Engineer: The target is an SH3 domain-containing protein from Paracoccaceae, and the binder is a nanobody, numbered sequentially along its chain. Here are the two sequences.
Target: MSASAVMAEVTTPQPGTQERGDILDAVRVMVGYDLGGPIEFTGVGLQIENGFGFVQATATRPGGLAINIDETPLVLRDGISPDFIDGTSVQAFITQAGGDWYVHAYAVGATDVWWIGDPYCTDYAAFLPEQAC
Starting design: EVQLQESGGGLVQAGGSLRLSCAASGRIDDDWSMGWFRQAPGKEREFVAEIRWSDDSTYYADSVKGRFTISRDNAKNTVYLQMNSLKPEDTAVYYCAARRIRGVMIFYWGQGTQVTVSS

Predicted structure:
């Protein structure tokens, strides 16, 4: 007997699981490219459903130490003014392909709530406030 | 949307060379960069090289500096990775990536091309 078609639920991979580690490692690759390593995450929010997901976190140096924005690749390599970088908060939309997670879109130090609404409603509506979509 | 197609992977002996290409559909302009990541079996995907579209600035992972060279052909929206002095440790699936580097970082990934370096 096949199960009835059940809508997939948003789930939160628990600390210590390989899936959570794989997801955070994928995000860490991108954030590390922007902020320089080493990167640790605090305040992690992570939700996934049907091969899509949304991560919120704060990036720090080991021991929870603050990251000096002026010394990061975002400023030194990419020429982004520190005035447009509001701390090291991270939001990332992730997607799964071939069993591996990768980052679709993200921002570090965003000065607005960029992840709410279009174009993310197509695949990521489950992670957004109902009225945003 | 941007779609990316890698080519040029294959089997090569240690010490050899290989050139990867990645063509992007759609327009890539000064707010963009293109580059390469790679993923070996059982390892995390890691950054390899990137070229910035606005001024041809390049960046490399320490593990490939001096051996790999990234370049581009703007007219063809194509990036190249010249890989010299290849080592077995370079064996991986190589993924082309394109990203917009202003504000929200949006990534587009290719399907990957296998590079295998035999000793």
């Amino acid at each position: 007997m096949s199960a009835s078609a059940v809508m997939a639920e948003v789930t939160t991979p628990q600390p210590g699981t390989q899936e959570r580690g794989d997801i955070l490692d994928a995000v860490r690759v991108m954030v590390g490219y922007d902020l320089g390593g080493p990167i640790e995450f605090t305040g992690v929010g992570l939700q996934i459903e049907n091969g899509f997901g949304f991560v919120q976190a704060t990036a720090t140096r080991p021991g929870g130490l603050a990251i000096n924005i002026d010394e990061t690749p975002l400023v030194l390599r990419d020429g982004i003014s520190p005035d447009f970088i509001d701390g090291t908060s991270v939001q990332a939309f992730i997607t799964q392909a071939g069993g591996d997670w990768y980052v679709h879109a993200y921002a570090v130090g965003a000065t607005d709530v960029w992840w709410i609404g279009d174009p993310y409603c197509t695949d990521y509506a489950a992670f957004l406030p109902e009225q945003a979509c | 949307e941007v779609q990316l197609q890698e080519s040029g992977g294959g089997l090569v002996q240690a010490g050899g060379s290989l050139r990867l290409s990645c063509a992007a559909s759609g327009r890539i302009d000064d707010d963009w960069s293109m580059g390469w990541f790679r993923q070996a079996p059982g390892k995390e995907r890691e950054f390899v090289a990137e070229i910035r579209w606005s001024d041809d600035s390049t960046y490399y992972a320490d593990s490939v500096k001096g051996r790999f060279t990234i370049s581009r052909d703007n007219a063809k929206n194509t990036v190249y990775l010249q890989m010299n002095s290849l080592k077995p440790e370079d064996t991986a699936v190589y993924y082309c990536a394109a990203r917009r580097i202003r504000g929200v970082m949006i990534f587009y990934w290719g399907q990957g091309t296998q590079v295998t370096v035999s000793s």
How does the starting design sit?

Analyst: Bear in mind that the structures are computed, and every verdict on binding is a prediction drawn from a modelled interface, not a measurement. In the model, the binder's third loop (CDR3) runs beside the target strand around Tyr102 to Ala107. Its Met105 and Phe107 pair backbone to backbone with the target's Tyr106 and His104. The binder's Arg99, Arg52, Glu50 and Tyr59 face a polar patch made of the target's Tyr33, Asp34, Arg77 and Asp78. Framework residues Phe37 and Trp109 cover the target's Met30.

Engineer: The first design carries p.Arg99Pro, at the start of CDR3. Will it let the binder engage the target more strongly?

Analyst: Arg99 lies against the target's Tyr33 and forms salt bridges with Asp34 and Asp78, though the like-charged Arg77 is close by. The prediction is no, less strongly, so the working design stays as it is. The model doesn't place Pro99 reliably, so its contacts can't be read. Proline has no charge to offer the two aspartates, which probably accounts for the loss.

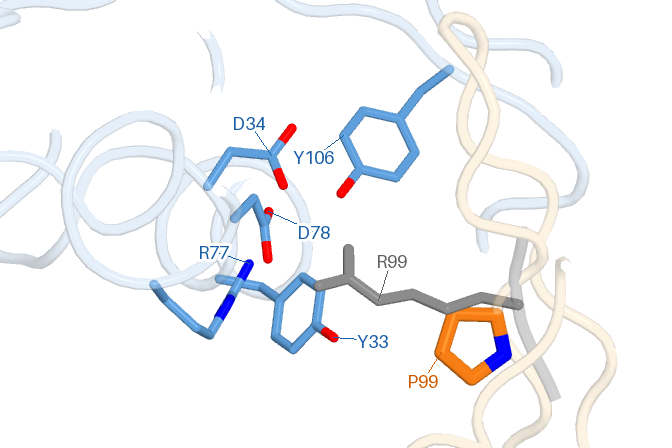
Close-up of p.Arg99Pro, with the old side chain in gray, the new one in orange and the target's Tyr33, Asp34, Arg77, Asp78 and Tyr106 in blue. The close-ups each come from a single predicted structure, whose polar contacts are dashed; a bond that most other predictions lack is treated as absent in the text.

Engineer: Next is p.Ile106Glu, further along CDR3. Does it make this a weaker binder?

Analyst: Ile106 only grazes the target's His104 and Ala105. The predicted answer is no, binding is essentially unchanged, and the substitution isn't carried forward. Glu106 has no lasting contact with the target, and the binder's Tyr59 loses its hydrogen bond to the backbone of Arg77. With so little contact at 106 to begin with, there was probably little to lose.

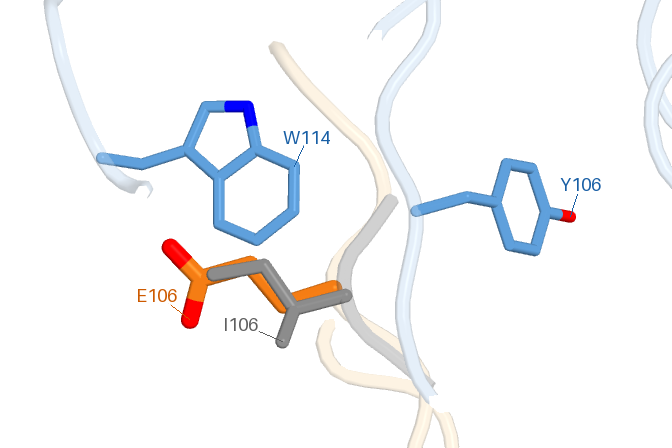
Close-up of p.Ile106Glu near the target's Tyr106 and Trp114, with the old binder laid onto the new pose.

Engineer: The same position now takes p.Ile106Gly. True or false: this variant is predicted to bind less tightly than the working design?

Analyst: The starting contact is the same light touch on His104 and Ala105. True, the predicted binding is weaker, and the working design stands. The pose around Gly106 is too uncertain to interpret. Glycine removes the side chain altogether and makes the backbone more flexible, which may unsettle the loop in a way glutamate doesn't.

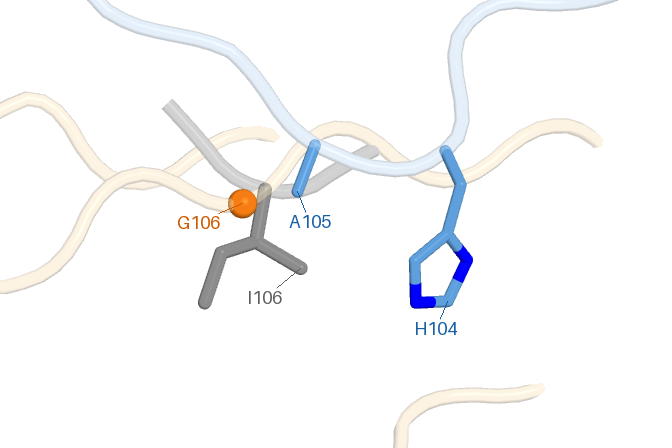
Close-up of p.Ile106Gly beside the target's His104 and Ala105.

Engineer: Back to the start of CDR3 with p.Arg99His. How does it change binding?

Analyst: The side chain being replaced is the arginine that contacts Tyr33 and bridges to Asp34 and Asp78. The substitution is predicted to erode binding, so it is dropped. His99 has no dependable placement in the model. Histidine is shorter than arginine and usually carries little positive charge, so it is likely a poor stand-in beside two aspartates.

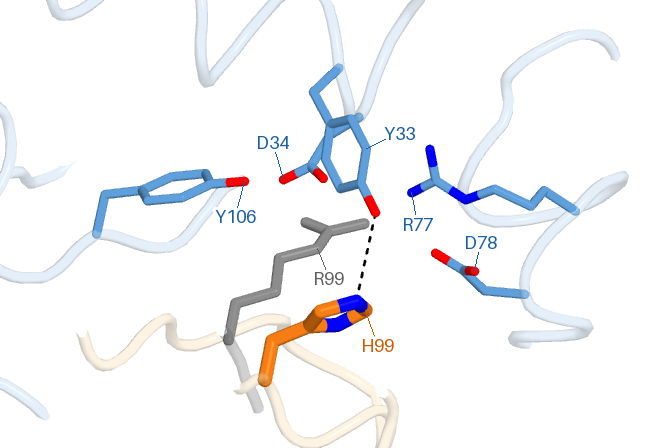
Close-up of p.Arg99His with the target's Tyr33, Asp34, Arg77, Asp78 and Tyr106.

Engineer: Now p.Tyr59Asp, in CDR2. Will the binder engage the target more strongly?

Analyst: Tyr59 rests on the target's Arg77 and hydrogen-bonds to that residue's backbone. The model says no, less strongly, and the working design is kept. Asp59 can't be placed with confidence. Aspartate could in principle attract Arg77, but it lacks the broad aromatic ring, and the charge doesn't seem to make up for that.

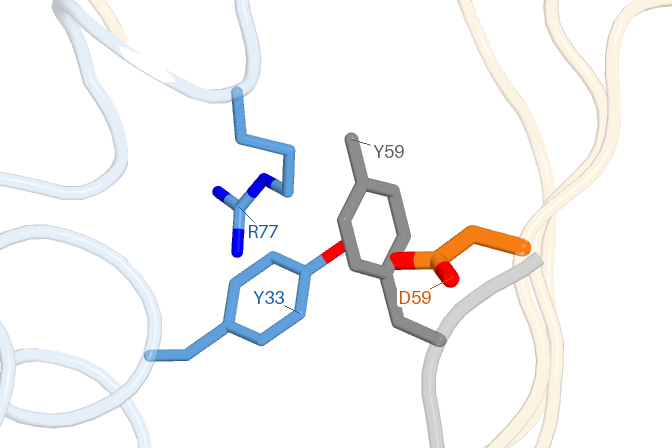
Close-up of p.Tyr59Asp with the target's Tyr33 and Arg77.

Engineer: p.Phe107Ile comes next, near the end of CDR3. Does it make the binder weaker?

Analyst: Phe107 packs against the target's Met30 and Tyr106 and pairs with His104 through its backbone. No, the prediction is a much stronger binder, and p.Phe107Ile enters the working design. Ile107 keeps all those contacts and adds Val103, while Arg99 loses its salt bridge with Asp78. A compact aliphatic side chain probably suits this greasy pocket better than a flat ring.

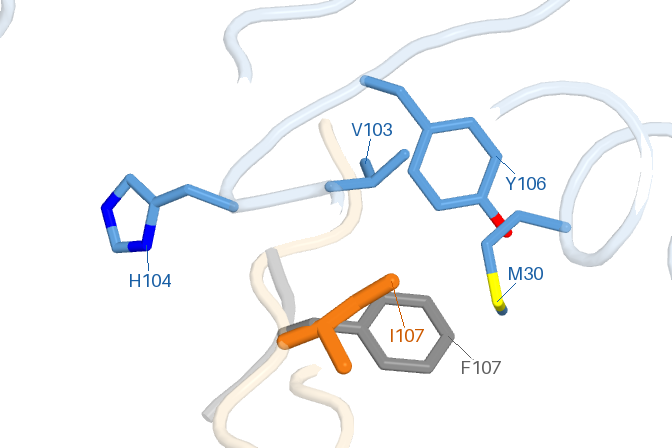
Close-up of p.Phe107Ile with the target's Met30, Val103, His104 and Tyr106.

Engineer: On that background, the next design has p.Arg52Trp in CDR2. True or false: it is predicted to bind less tightly than the working design?

Analyst: Arg52 holds a salt bridge with the target's Asp78. True, and by a wide margin in the prediction, so the substitution is rejected. Trp52 still lies against Asp78, but without the charge pairing. Contacts from Tyr59 to Arg77, Arg99 to Tyr106 and Ile107 to Val103 go as well. The likely reason is that tryptophan, being neutral, can't answer the aspartate's charge.

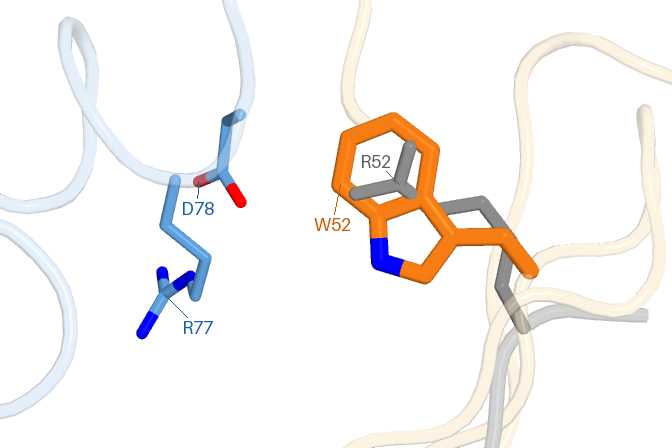
Close-up of p.Arg52Trp with the target's Arg77 and Asp78.

Engineer: Then p.Met105Ile, in the middle of CDR3. What does it do to binding?

Analyst: Met105 packs on the target's Tyr106 and pairs with it backbone to backbone. The substitution is predicted to leave binding about as it is, and the working design doesn't change. Ile105 makes the same two contacts. Both side chains are hydrophobic and similar in size, which fits the result.

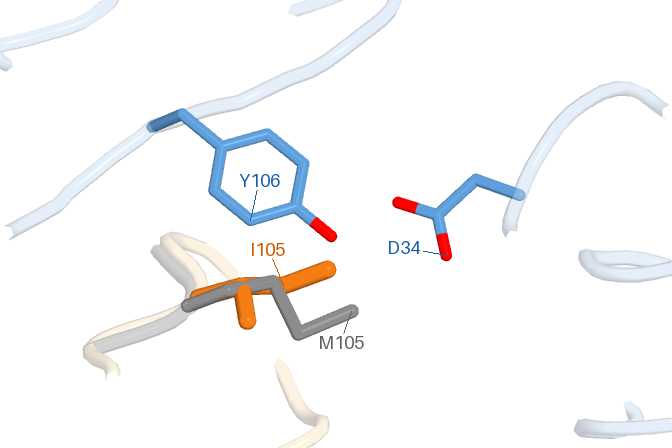
Close-up of p.Met105Ile with the target's Asp34 and Tyr106.

Engineer: Position 99 again, now as p.Arg99Ala. Will this one engage the target more strongly?

Analyst: In the current model Arg99 packs on Tyr33 and hydrogen-bonds to Tyr106, with Arg77 still nearby. No, the prediction is far less strongly, and the arginine stays. The pose with Ala99 isn't reliable enough to describe. Alanine has neither the reach nor the polar group to replace those contacts, the probable cause of the drop.

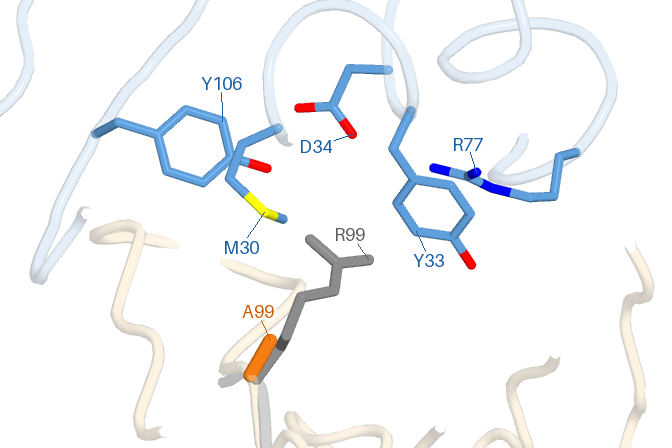
Close-up of p.Arg99Ala, laid onto the earlier design's pose, with the target's Met30, Tyr33, Asp34, Arg77 and Tyr106.

Engineer: Next, p.Val104Thr in CDR3. Does it make a weaker binder?

Analyst: Val104 packs on the target's Trp114. Yes, weaker, according to the prediction, so valine is retained. Thr104 still sits against Trp114, so the contact list alone doesn't explain the loss. The two side chains are close in size, but threonine's is more polar, perhaps a poorer match for the tryptophan.

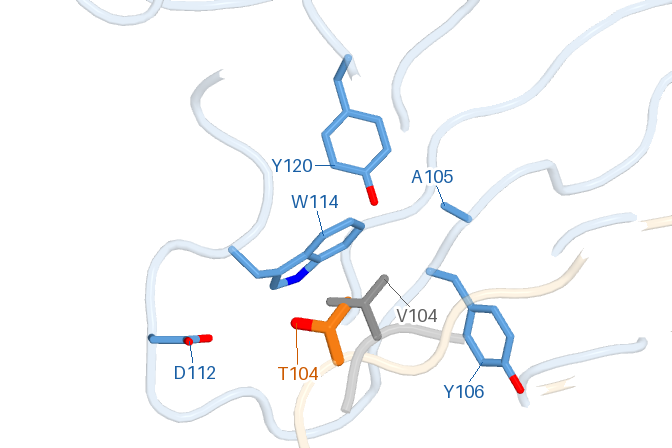
Close-up of p.Val104Thr with the target's Ala105, Tyr106, Asp112, Trp114 and Tyr120.

Engineer: Now p.Met105Trp. True or false: this variant is predicted to bind less tightly than the working design?

Analyst: Met105 still has its packing and backbone pairing with Tyr106. True, the predicted binding is weaker, and the substitution goes no further. Trp105 keeps both contacts and even reaches the target's Leu74, so the contacts don't account for the result. The sheer bulk of tryptophan may carry a cost that they don't show.

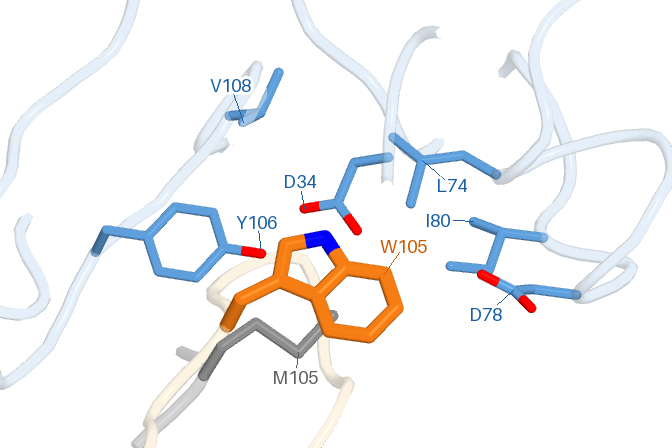
Close-up of p.Met105Trp with the target's Asp34, Leu74, Asp78, Ile80, Tyr106 and Val108.

Engineer: What about p.Arg99Tyr?

Analyst: It replaces the arginine that packs on Tyr33 and hydrogen-bonds to Tyr106. Binding is predicted to be badly eroded, and the working design is unchanged. The binder settles in a different pose, where Tyr99 packs on the target's Val113. An aromatic ring evidently doesn't stand in for arginine's long, charged side chain here, though the shifted pose blurs any finer explanation.

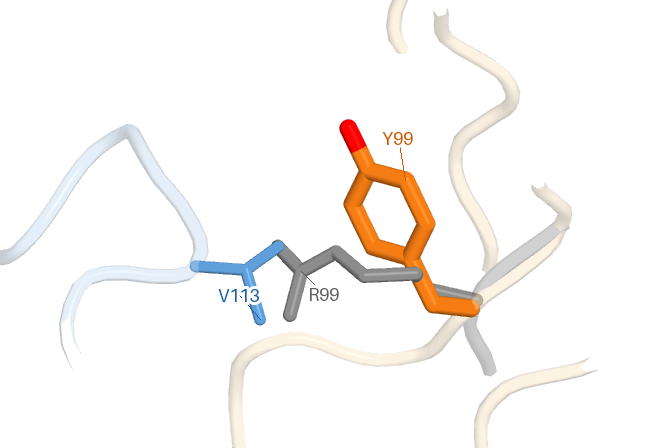
Close-up of p.Arg99Tyr with the target's Val113, the old binder laid onto the new pose.

Engineer: Next is p.Glu50Tyr, in CDR2. Will the binder hold the target more strongly?

Analyst: Glu50 hydrogen-bonds to the target's Tyr33 and packs against it. No, far less strongly by prediction, so glutamate remains. The model gives no trustworthy position for Tyr50. Tyrosine is bulkier and lacks the negative charge, and either difference could spoil the fit against Tyr33.

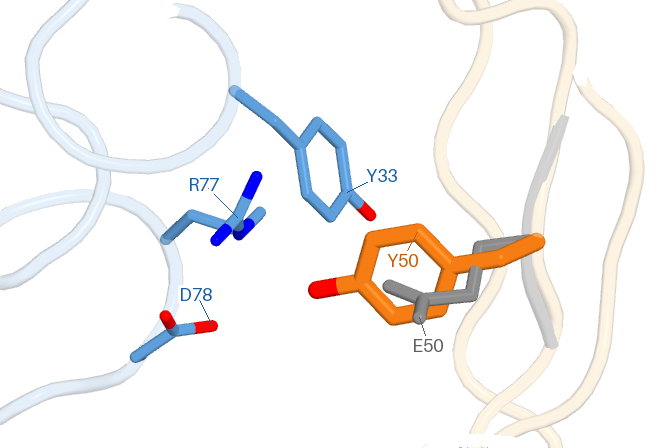
Close-up of p.Glu50Tyr, laid onto the earlier design's pose, with the target's Tyr33, Arg77 and Asp78.

Engineer: p.Ser33Ala is in CDR1. Does it make the binder weaker?

Analyst: Ser33 has no lasting contact with the target. No, the predicted binder is stronger, and p.Ser33Ala joins p.Phe107Ile in the working design. Ala33 doesn't touch the target either, so any effect is indirect. Elsewhere, Arg52 gains a hydrogen bond to Tyr33, Val104 packs on Pro119, and Met105 makes a backbone hydrogen bond to Tyr120. Glu50, Tyr59 and Arg99 each lose a contact, so the contacts don't settle the cause.

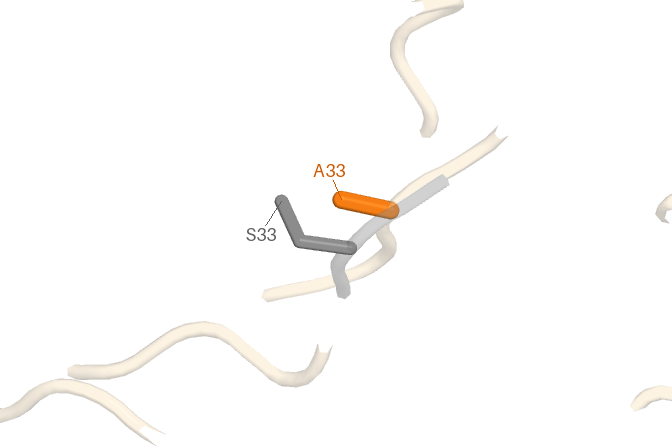
Close-up of p.Ser33Ala, where no target residue is close enough to be drawn.

Engineer: p.Arg52Trp returns on this new background. True or false: it is predicted to bind less tightly than the working design?

Analyst: Arg52 now hydrogen-bonds to Tyr33 as well as bridging to Asp78, with Arg77 close by. True, much less tightly in the prediction, and arginine stays. Trp52 again packs on Asp78 but has neither polar contact. As before, a neutral ring seems a poor partner for an acidic residue.

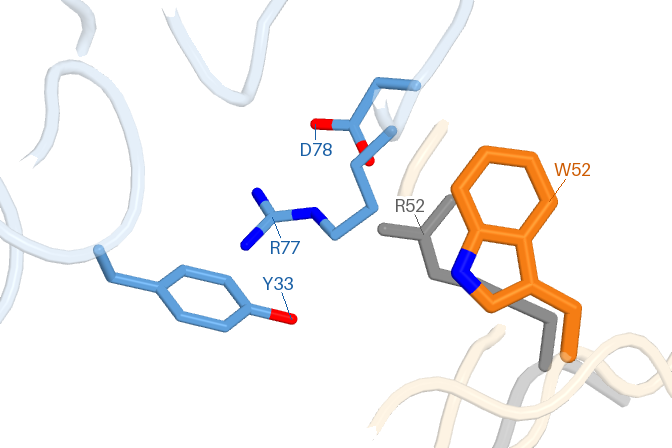
Close-up of p.Arg52Trp, on the updated background, with the target's Tyr33, Arg77 and Asp78.

Engineer: And p.Met105Ile, also on this background? How does it change binding?

Analyst: Met105 now packs on Ala107, and its backbone hydrogen-bonds to Tyr120. This time the substitution is predicted to erode binding, so methionine stays. Ile105 goes back to packing and pairing with Tyr106. Glu50, Val104 and Ile107 pick up packing, but Glu44 loses a salt bridge with Arg28 and Arg52 its bond to Tyr33. With gains and losses mixed, the contacts give no clear reason.

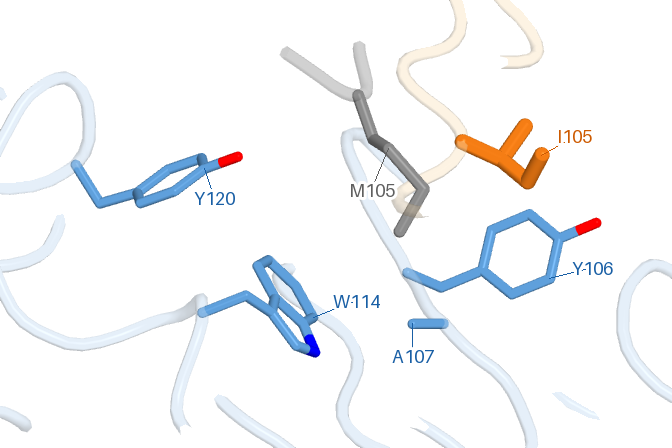
Close-up of p.Met105Ile, on the updated background, with the target's Tyr106, Ala107, Trp114 and Tyr120.

Engineer: Next, p.Arg102Gly in CDR3. Will it let the binder engage the target more strongly?

Analyst: Arg102 has no steady contact with the target. Yes, more strongly, the model predicts, and the substitution is adopted. Gly102 just brushes Ile80. Nearby, Ile101 now packs on Asp78, Glu50 on Tyr33 and Val104 on Trp114, while Arg52 loses its bond to Tyr33 and Met105 its bond to Tyr120. Swapping a large charged residue for a small flexible one may let the loop settle closer, but that is only an inference.

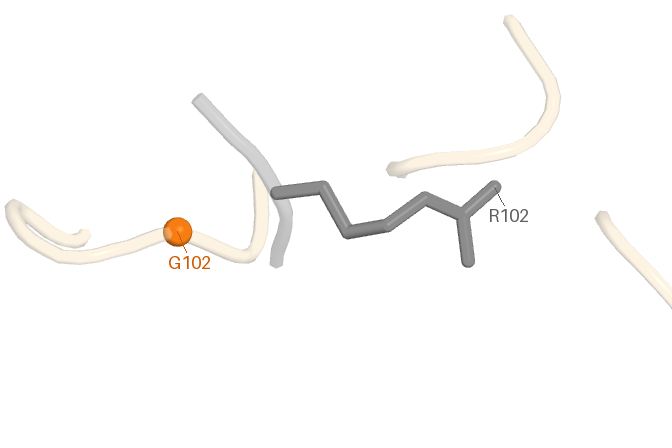
Close-up of p.Arg102Gly, with the old binder laid onto the new pose and no target residue close enough to be drawn.

Engineer: So which design comes out best overall?

Analyst: The one with p.Phe107Ile, p.Ser33Ala and p.Arg102Gly together, predicted to bind far better than the starting design.
Final design: EVQLQESGGGLVQAGGSLRLSCAASGRIDDDWAMGWFRQAPGKEREFVAEIRWSDDSTYYADSVKGRFTISRDNAKNTVYLQMNSLKPEDTAVYYCAARRIGGVMIIYWGQGTQVTVSS

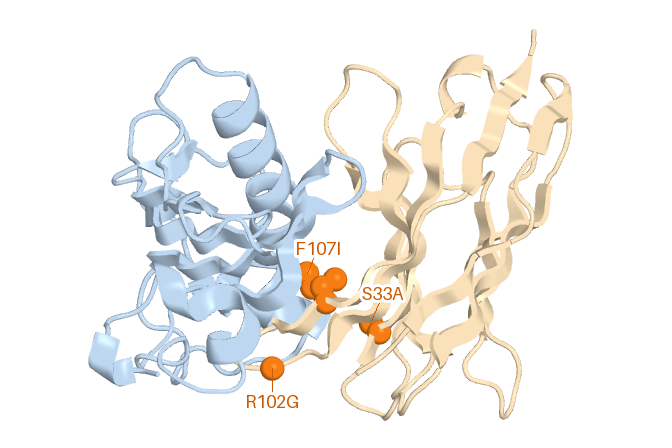
The whole final complex, with the target in pale blue, the binder in pale orange and the side chains that differ from the start as orange spheres.

Engineer: What does this target want from a binder?

Analyst: The predictions favor arginine at 99 and 52, facing the target's Tyr33 and Asp78. Proline, histidine, alanine and tyrosine all lose at 99, and tryptophan loses heavily at 52 on two backgrounds. They also favor glutamate at 50 against Tyr33 and an aromatic ring at 59 over Arg77, though each rests on a single substitution.

Along the target's strand, the need is for hydrophobic side chains of the right size. Isoleucine at 107 is the clearest predicted gain, and valine at 104 does better than threonine beside Trp114. At 105, methionine is the safest choice: tryptophan is worse, and isoleucine is neutral on one background and worse on another. Position 106 accepts isoleucine or glutamate but not glycine.

Residues away from the contacts matter too. Alanine at 33 and glycine at 102 are both predicted to help, for reasons the contacts only partly show. What to avoid is giving up charge opposite Asp78, putting bulk at 105, or adding glycine at 106 just because it helps at 102.